The target is a leucine-rich repeat domain-containing protein from Wolbachia.

Target sequence: MRCQLKYLHSILTEGKVDFSEYVHNQALTISDINTKINVKELANFLQSKKDIKELNLINVEVDSKDIKELGKLTHLTSLTLRNNKLGFEGAGYIGQGNLPNLTLLEISNNHIGDIGFAFLIGSKRLPNLTLLNVENNNIVGVWRHHYGGDIALKNLT

Starting minibinder sequence: MDIDVVGEGDFVYLSIGEDTYVEIEKSDVREVLREIDRPLADPNTSDEGRELLEELRERFEEFLQ

Predicted structure:
Amino acid sequence: MRCQLKYLHSILTEGKVDFSEYVHNQALTISDINTKINVKELANFLQSKKDIKELNLINVEVDSKDIKELGKLTHLTSLTLRNNKLGFEGAGYIGQGNLPNLTLLEISNNHIGDIGFAFLIGSKRLPNLTLLNVENNNIVGVWRHHYGGDIALKNLT
Amino acid sequence: MDIDVVGEGDFVYLSIGEDTYVEIEKSDVREVLREIDRPLADPNTSDEGRELLEELRERFEEFLQ
Repeated sequence: MRCQLKYLHSILTEGKVDFSEYVHNQALTISDINTKINVKELANFLQSKKDIKELNLINVEVDSKDIKELGKLTHLTSLTLRNNKLGFEGAGYIGQGNLPNLTLLEISNNHIGDIGFAFLIGSKRLPNLTLLNVENNNIVGVWRHHYGGDIALKNLT
Repeated sequence: MDIDVVGEGDFVYLSIGEDTYVEIEKSDVREVLREIDRPLADPNTSDEGRELLEELRERFEEFLQ
């Protein structure tokens, strides 16, 4: 076998991710991979597979620009983006997205901050949200004390 | 993005487009300004994020006591 076959496989793997391999029990989970995920392609895959209602992207370098693509997935009921790079901007894009069926949002350890938290709790576009986990996002300011509603919060510093 | 900050009574109301609405007590505005300053001091904040934060800061400064 030629060493070029391994090189060609590496190139093809870097440019093409088979998202179906990450699906289990109507959930797509990608965690701790070294390759930047093409979130636009992931969103297109999920649009073609509407029975997949849970998306978990854990420690995979998702940023605020990527969130714009995920905000089109109106069928999602659960979104976990733990240990990524959302920032306050990513929290803002989630709050302005189109996720009417989302009941669970887990975004711990994303550097969201007080301003990002304000954008989430002020959002009118998450009408079915019942659980919001914002743990480890440096939420220490006034917004922690002034929100209301039935959303469970786990902002524990 | 359309930001509106309006004071009425003891409160300041932040609106962002039609989709975000937040109520703040006027007595809390100084702390909100400090919360805005934290990501402004972060070199990783994007240019677009910095513009939004500076707009928010300018609007809330009008209600400082």

All structures here are computer models, and every effect on binding is predicted from them rather than measured.

The first step, I36L + S46A, gives a poorer predicted binder. In the starting design, helix 1 residue Ile36 rests on target Ile115, and loop residue Ser46 hydrogen-bonds to target Glu89. Alanine lacks serine's hydroxyl and leucine branches differently from isoleucine, but without a reliable pose, neither can be singled out.

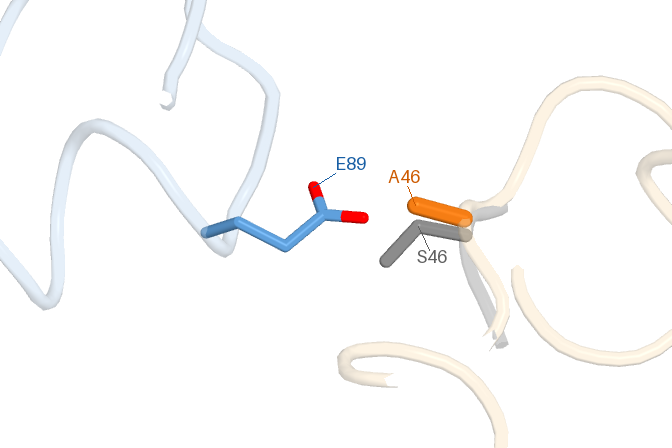
S46A beside target Glu89, with the old side chain gray, the new one orange and target residues blue. Throughout, dashed lines are the polar contacts of just the one model drawn; the discussion ignores those that don't recur across predictions.

R38I + L53V is disfavored by the calculation. Binder Arg38 forms a salt bridge with target Asp114, while Leu53, in helix 2, lies against target Phe88 and Ile115. The variant's placement is uncertain, though losing a charge pair and shortening a hydrophobic side chain could both cost something.

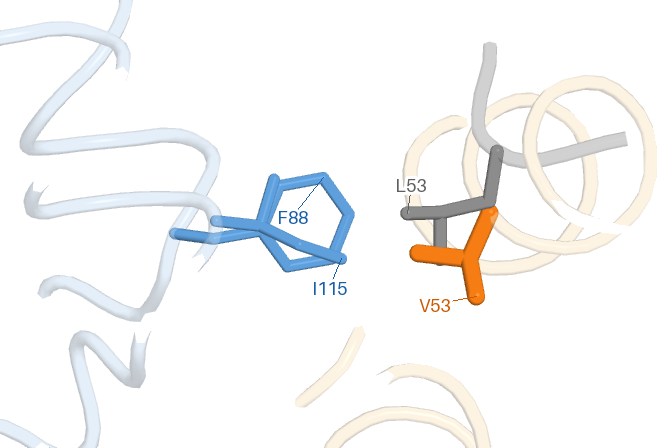
L53V with target Phe88 and Ile115.

E31Q + L53T makes a much poorer predicted binder. Helix 1 residue Glu31, which touches target Val142, loses its charge, and binder Leu53 becomes smaller and more polar. No dependable pose emerges, but threonine seems ill suited to the oily Phe88 and Ile115 of the target.

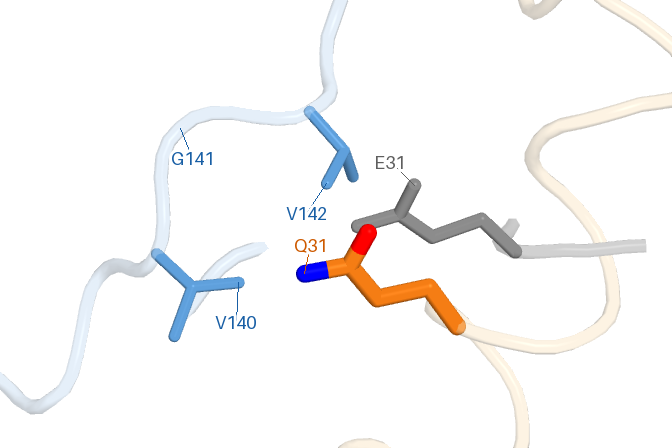
E31Q with target Val140, Gly141 and Val142.

L53Y alone is strongly disfavored. Again the binder cannot be placed with confidence. Since smaller and larger replacements all appear in poorer designs, the space by target Phe88 and Ile115 may suit leucine's particular shape.

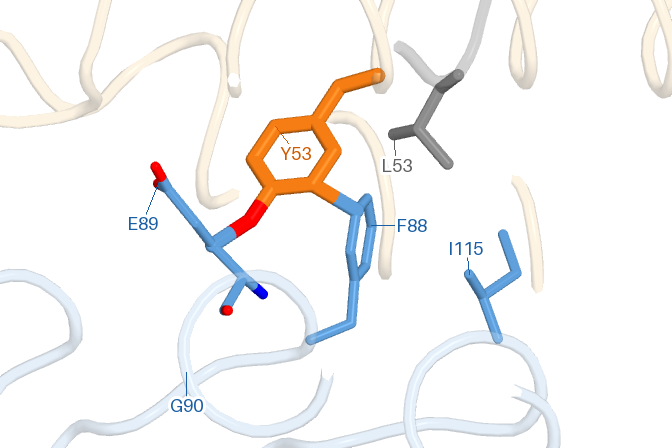
L53Y with target Phe88, Glu89, Gly90 and Ile115.

The calculation also strongly disfavors S46V + L56K. Valine cannot reproduce the side-chain hydrogen bond from binder Ser46 to target Glu89, and lysine brings a charge to helix 2, where Leu56 grazes target Phe119. Either might matter, but the pose is too uncertain to tell.

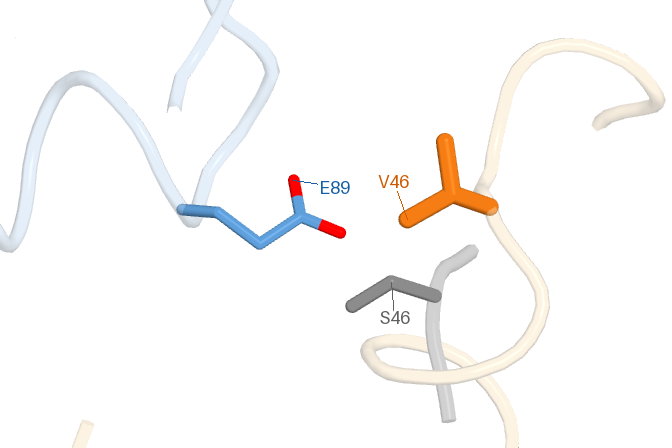
S46V beside target Glu89.

E23R + S46A yields a poorer predicted binder, also without a trustworthy pose. It reverses the charge of strand 3 residue Glu23, which only brushes target Trp143, and again removes the hydroxyl facing target Glu89. The recurring loss of serine is suggestive, though never isolated.

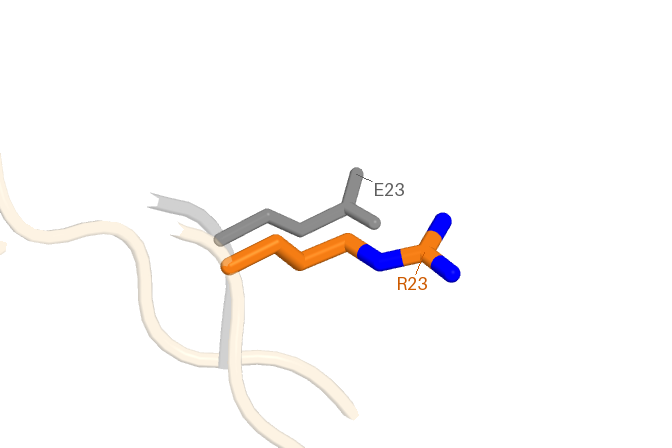
E23R, with no target residue near enough to draw.

I16Y + D28H is a better predicted binder than the start and becomes the current lead. On strand 2, Tyr16 offers an aromatic ring to target Phe119, which isoleucine also touched. On helix 1, His28 keeps aspartate's contact with target Val142. Binder Thr20 now reaches Phe119, and binder Glu23 pairs its backbone with target Arg144. The strands appear better seated, though the changes share the credit.

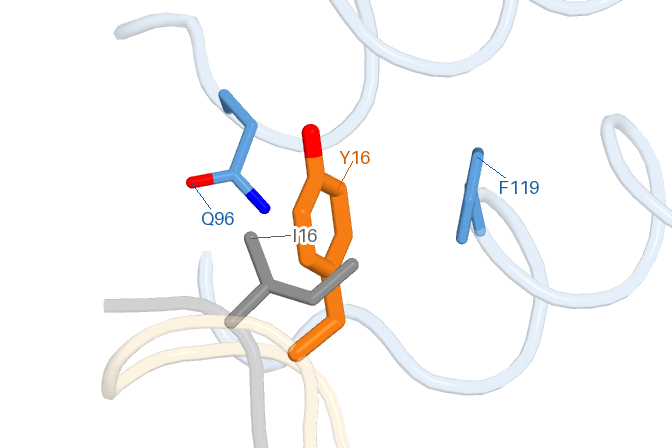
I16Y with target Gln96 and Phe119.

Against this lead, T45V + G49S is heavily disfavored. Binder loop residue Thr45 sits on target Phe88, and Gly49, in helix 2, lies just within reach of Phe88 and Glu89. Adding a side chain at the glycine could crowd this spot, but no reliable pose confirms that.

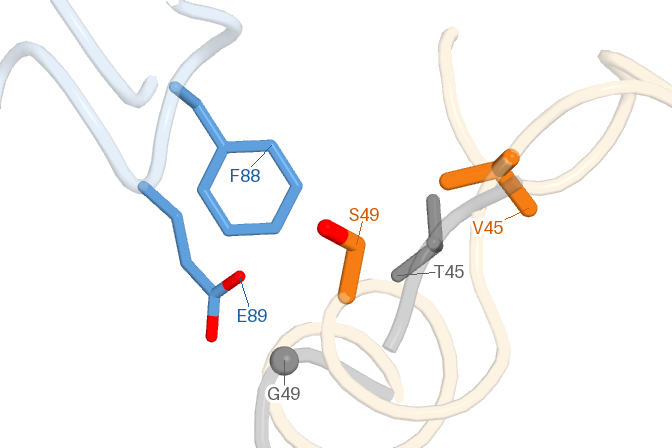
T45V + G49S with target Phe88 and Glu89.

With I24T, the design is a poorer predicted binder. Strand 3 residue Ile24 covers target Val142 and Trp143. Threonine keeps the Trp143 contact and hydrogen-bonds to the Val142 backbone, but the binder shifts, taking its Leu14 off Trp143 and its Tyr16 off target Phe119. The new bond apparently does not repay the lost hydrophobic packing.

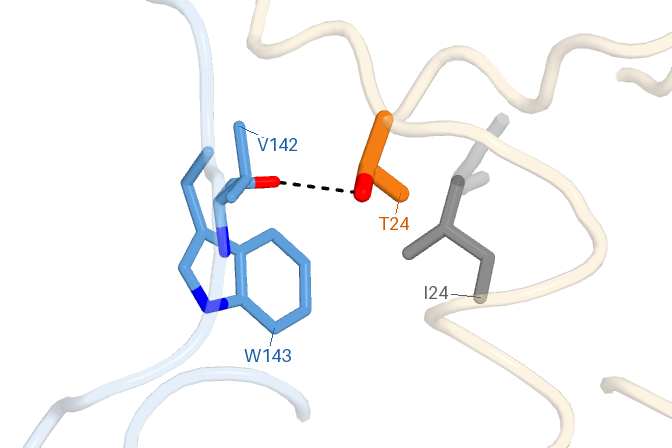
I24T with target Val142 and Trp143.

H28F is likewise disfavored. Where binder His28 touches target Val142, phenylalanine instead meets target Asp114, Phe117 and Gly141. The pose moves, and binder Leu14 and Tyr16 again leave target Trp143 and Phe119. The larger, more hydrophobic ring seems to find its own site at the expense of the rest.

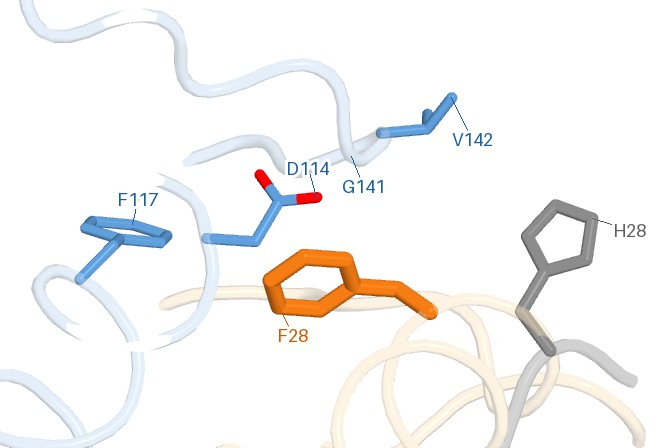
H28F with target Asp114, Phe117, Gly141 and Val142, the old binder superimposed on the new pose.

P39N + T45V is favored and becomes the current lead. Both binder positions still touch target Phe88. Valine offers that ring a methyl in place of a hydroxyl, and replacing proline may relax helix 1. Binder Glu35 gains hydrogen bonds to the backbone of target Asp114 and Ile115, while binder Ile36 and Leu53 leave Ile115. Valine at 45 is thus acceptable here, which casts suspicion on G49S in the earlier pairing.

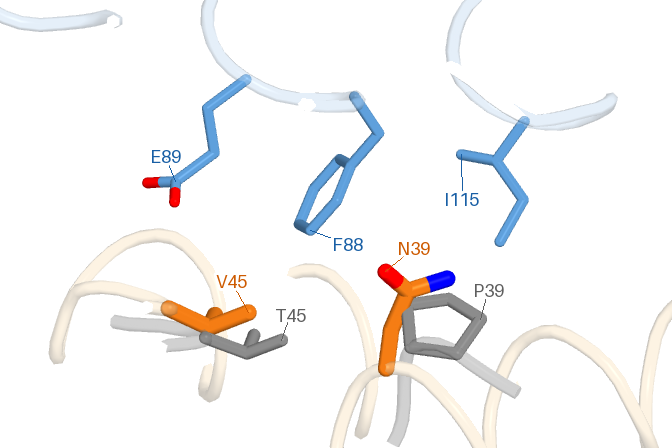
P39N + T45V with target Phe88, Glu89 and Ile115.

D37E leaves predicted binding about the same, and the lead stands. Neither acid at this helix 1 position holds a steady contact with the target. A backbone hydrogen bond appears between binder Tyr21 and target His146, with no evident benefit.

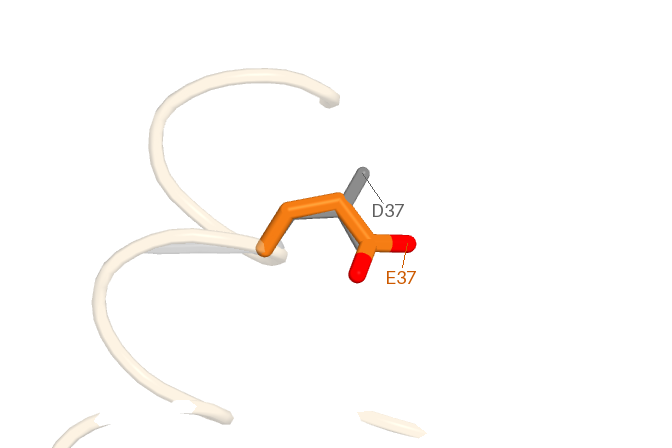
D37E, with no target residue near enough to draw.

T20N produces a better predicted binder and takes over as the current lead. On strand 3, Thr20 hydrogen-bonds to target Gln96 and touches Phe119 and Gly122. Asparagine instead lies against target Ser123 and bonds to the Lys124 backbone. Binder Met1 now reaches Phe119, and binder Tyr16 gains hydrogen bonds to the backbone of target Ala118 and Phe119. These gains seem to outweigh binder Asp19 losing its backbone bond to Lys124 and its salt bridge with target Arg125.

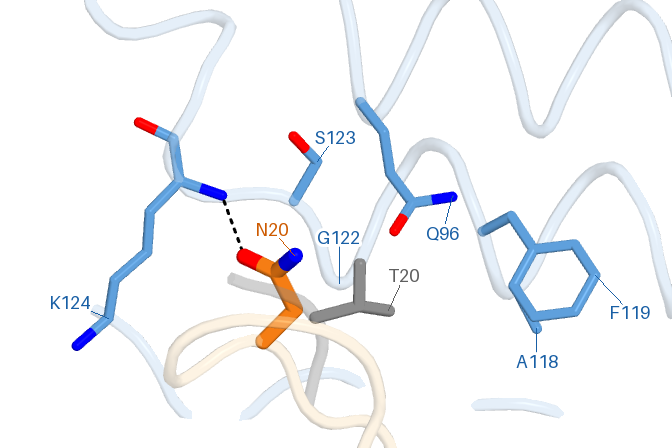
T20N with target Gln96, Ala118, Phe119, Gly122, Ser123 and Lys124.

Y16F + E23V is a far poorer predicted binder. Binder Phe16 still lies on target Phe119 and Gly122, but lacks the hydroxyl that bonds to the backbone of Ala118, Phe119 and Ser123. Binder Val23 loses glutamate's backbone pairing with target Arg144 and only skims the loop. Both changes remove hydrogen bonds, so either may be responsible.

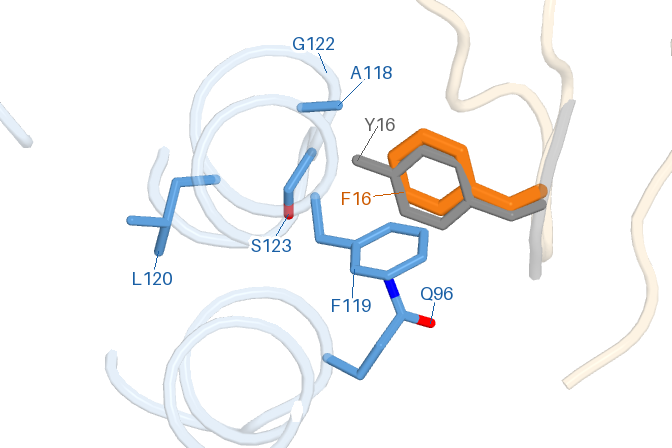
Y16F with target Gln96, Ala118, Phe119, Gly122 and Ser123.

The calculation strongly disfavors Y21V + F60W. Strand 3 residue Tyr21 makes backbone hydrogen bonds to target Gly122 and His145 and rests on His146, whereas valine touches and pairs with His146 alone. In helix 2, Trp60 meets target Trp143 as phenylalanine did, but binder Leu14 loses that contact, and binder Ile24 and His28 leave target Val142. The bulkier ring may disturb this cluster, although its effect is not isolated.

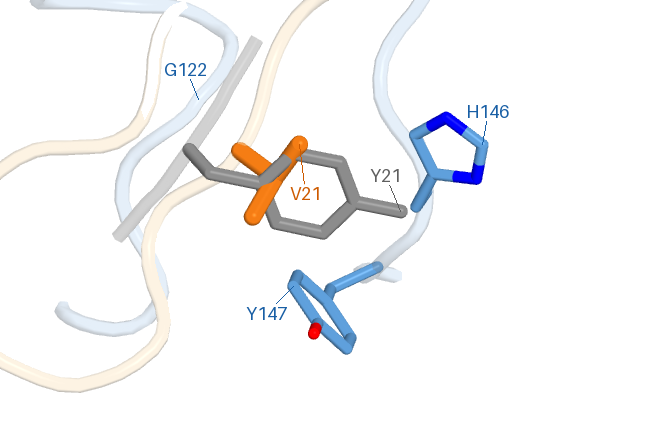
Y21V with target Gly122, His146 and Tyr147.

L14I + V45I results in a much poorer predicted binder. Strand 2 residue 14 still touches target Trp143, loop residue 45 still touches target Phe88, and binder Leu53 even regains target Ile115. The contacts do not explain this outcome.

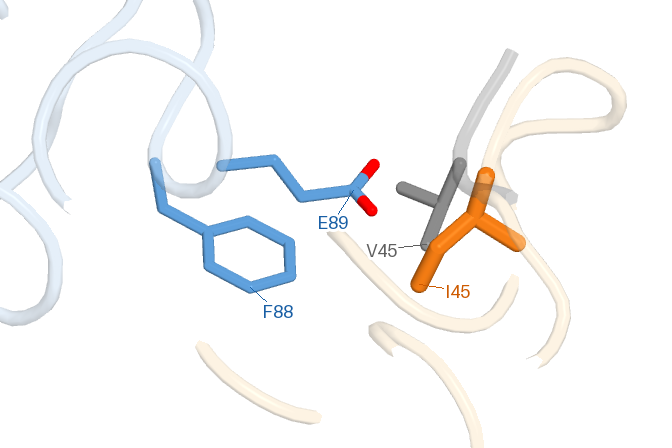
V45I with target Phe88 and Glu89.

Y21V + S46Y is strongly disfavored too. Binder Val21 loses tyrosine's bonds to target Gly122 and His145 and its packing on His146. Binder Tyr46 reaches target Lys65 and keeps the backbone bond to target Glu89, but serine's side-chain bond is gone. A new hydrogen bond from binder Glu48 to target Tyr93 apparently cannot compensate.

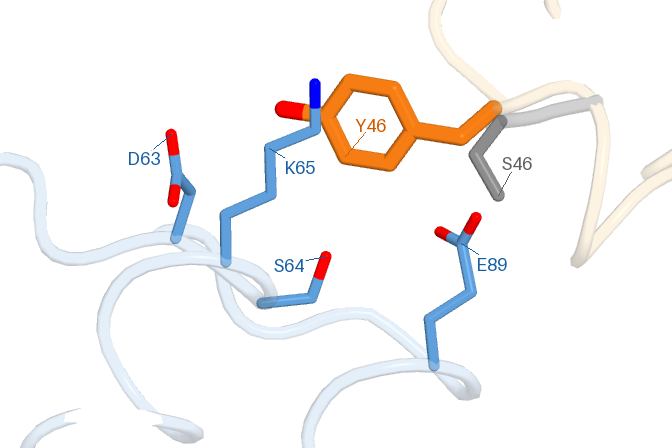
S46Y with target Asp63, Ser64, Lys65 and Glu89.

The best design overall carries I16Y + T20N + D28H + P39N + T45V. It is a far better predicted binder than the start, and its interface is modelled with confidence.

Final sequence: MDIDVVGEGDFVYLSYGEDNYVEIEKSHVREVLREIDRNLADPNVSDEGRELLEELRERFEEFLQ

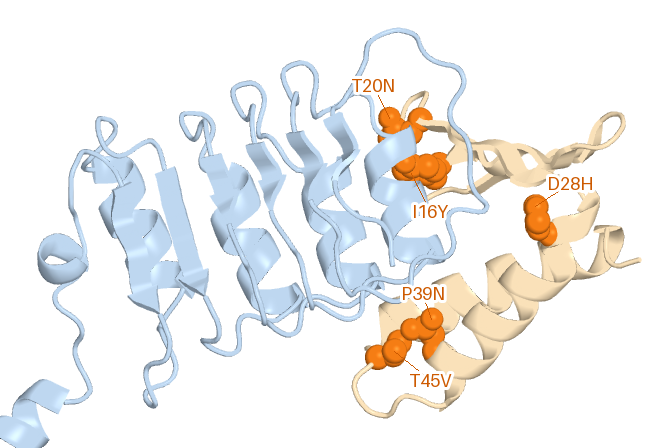
The final complex, with the target pale blue, the binder pale orange and the side chains that differ from the start as orange spheres.

The predictions favor a binder that covers the target's exposed aromatic rings and hydrogen-bonds to its backbone. Target Trp143 and Val142 take a largely hydrophobic cluster of binder Leu14, Val22, Ile24, Val32 and Phe60, with histidine preferred over phenylalanine at 28. Target Phe119 takes binder Met1, Leu52 and Tyr16, while target Phe88 takes Asn39, Val45 and Leu53.

For polar contacts, the favored design uses the binder's Tyr16 hydroxyl, Asn20 amide and Glu35 carboxylate against target backbone, the main chain of Tyr21 and Glu23 against target Gly122, His145 and Arg144, and Ser46 against target Glu89. The clearest changes to avoid are threonine at 24, phenylalanine at 28 and tyrosine at 53. Replacing Tyr16, Tyr21, Ser46 or Gly49 also looks risky, though that evidence comes only from paired changes.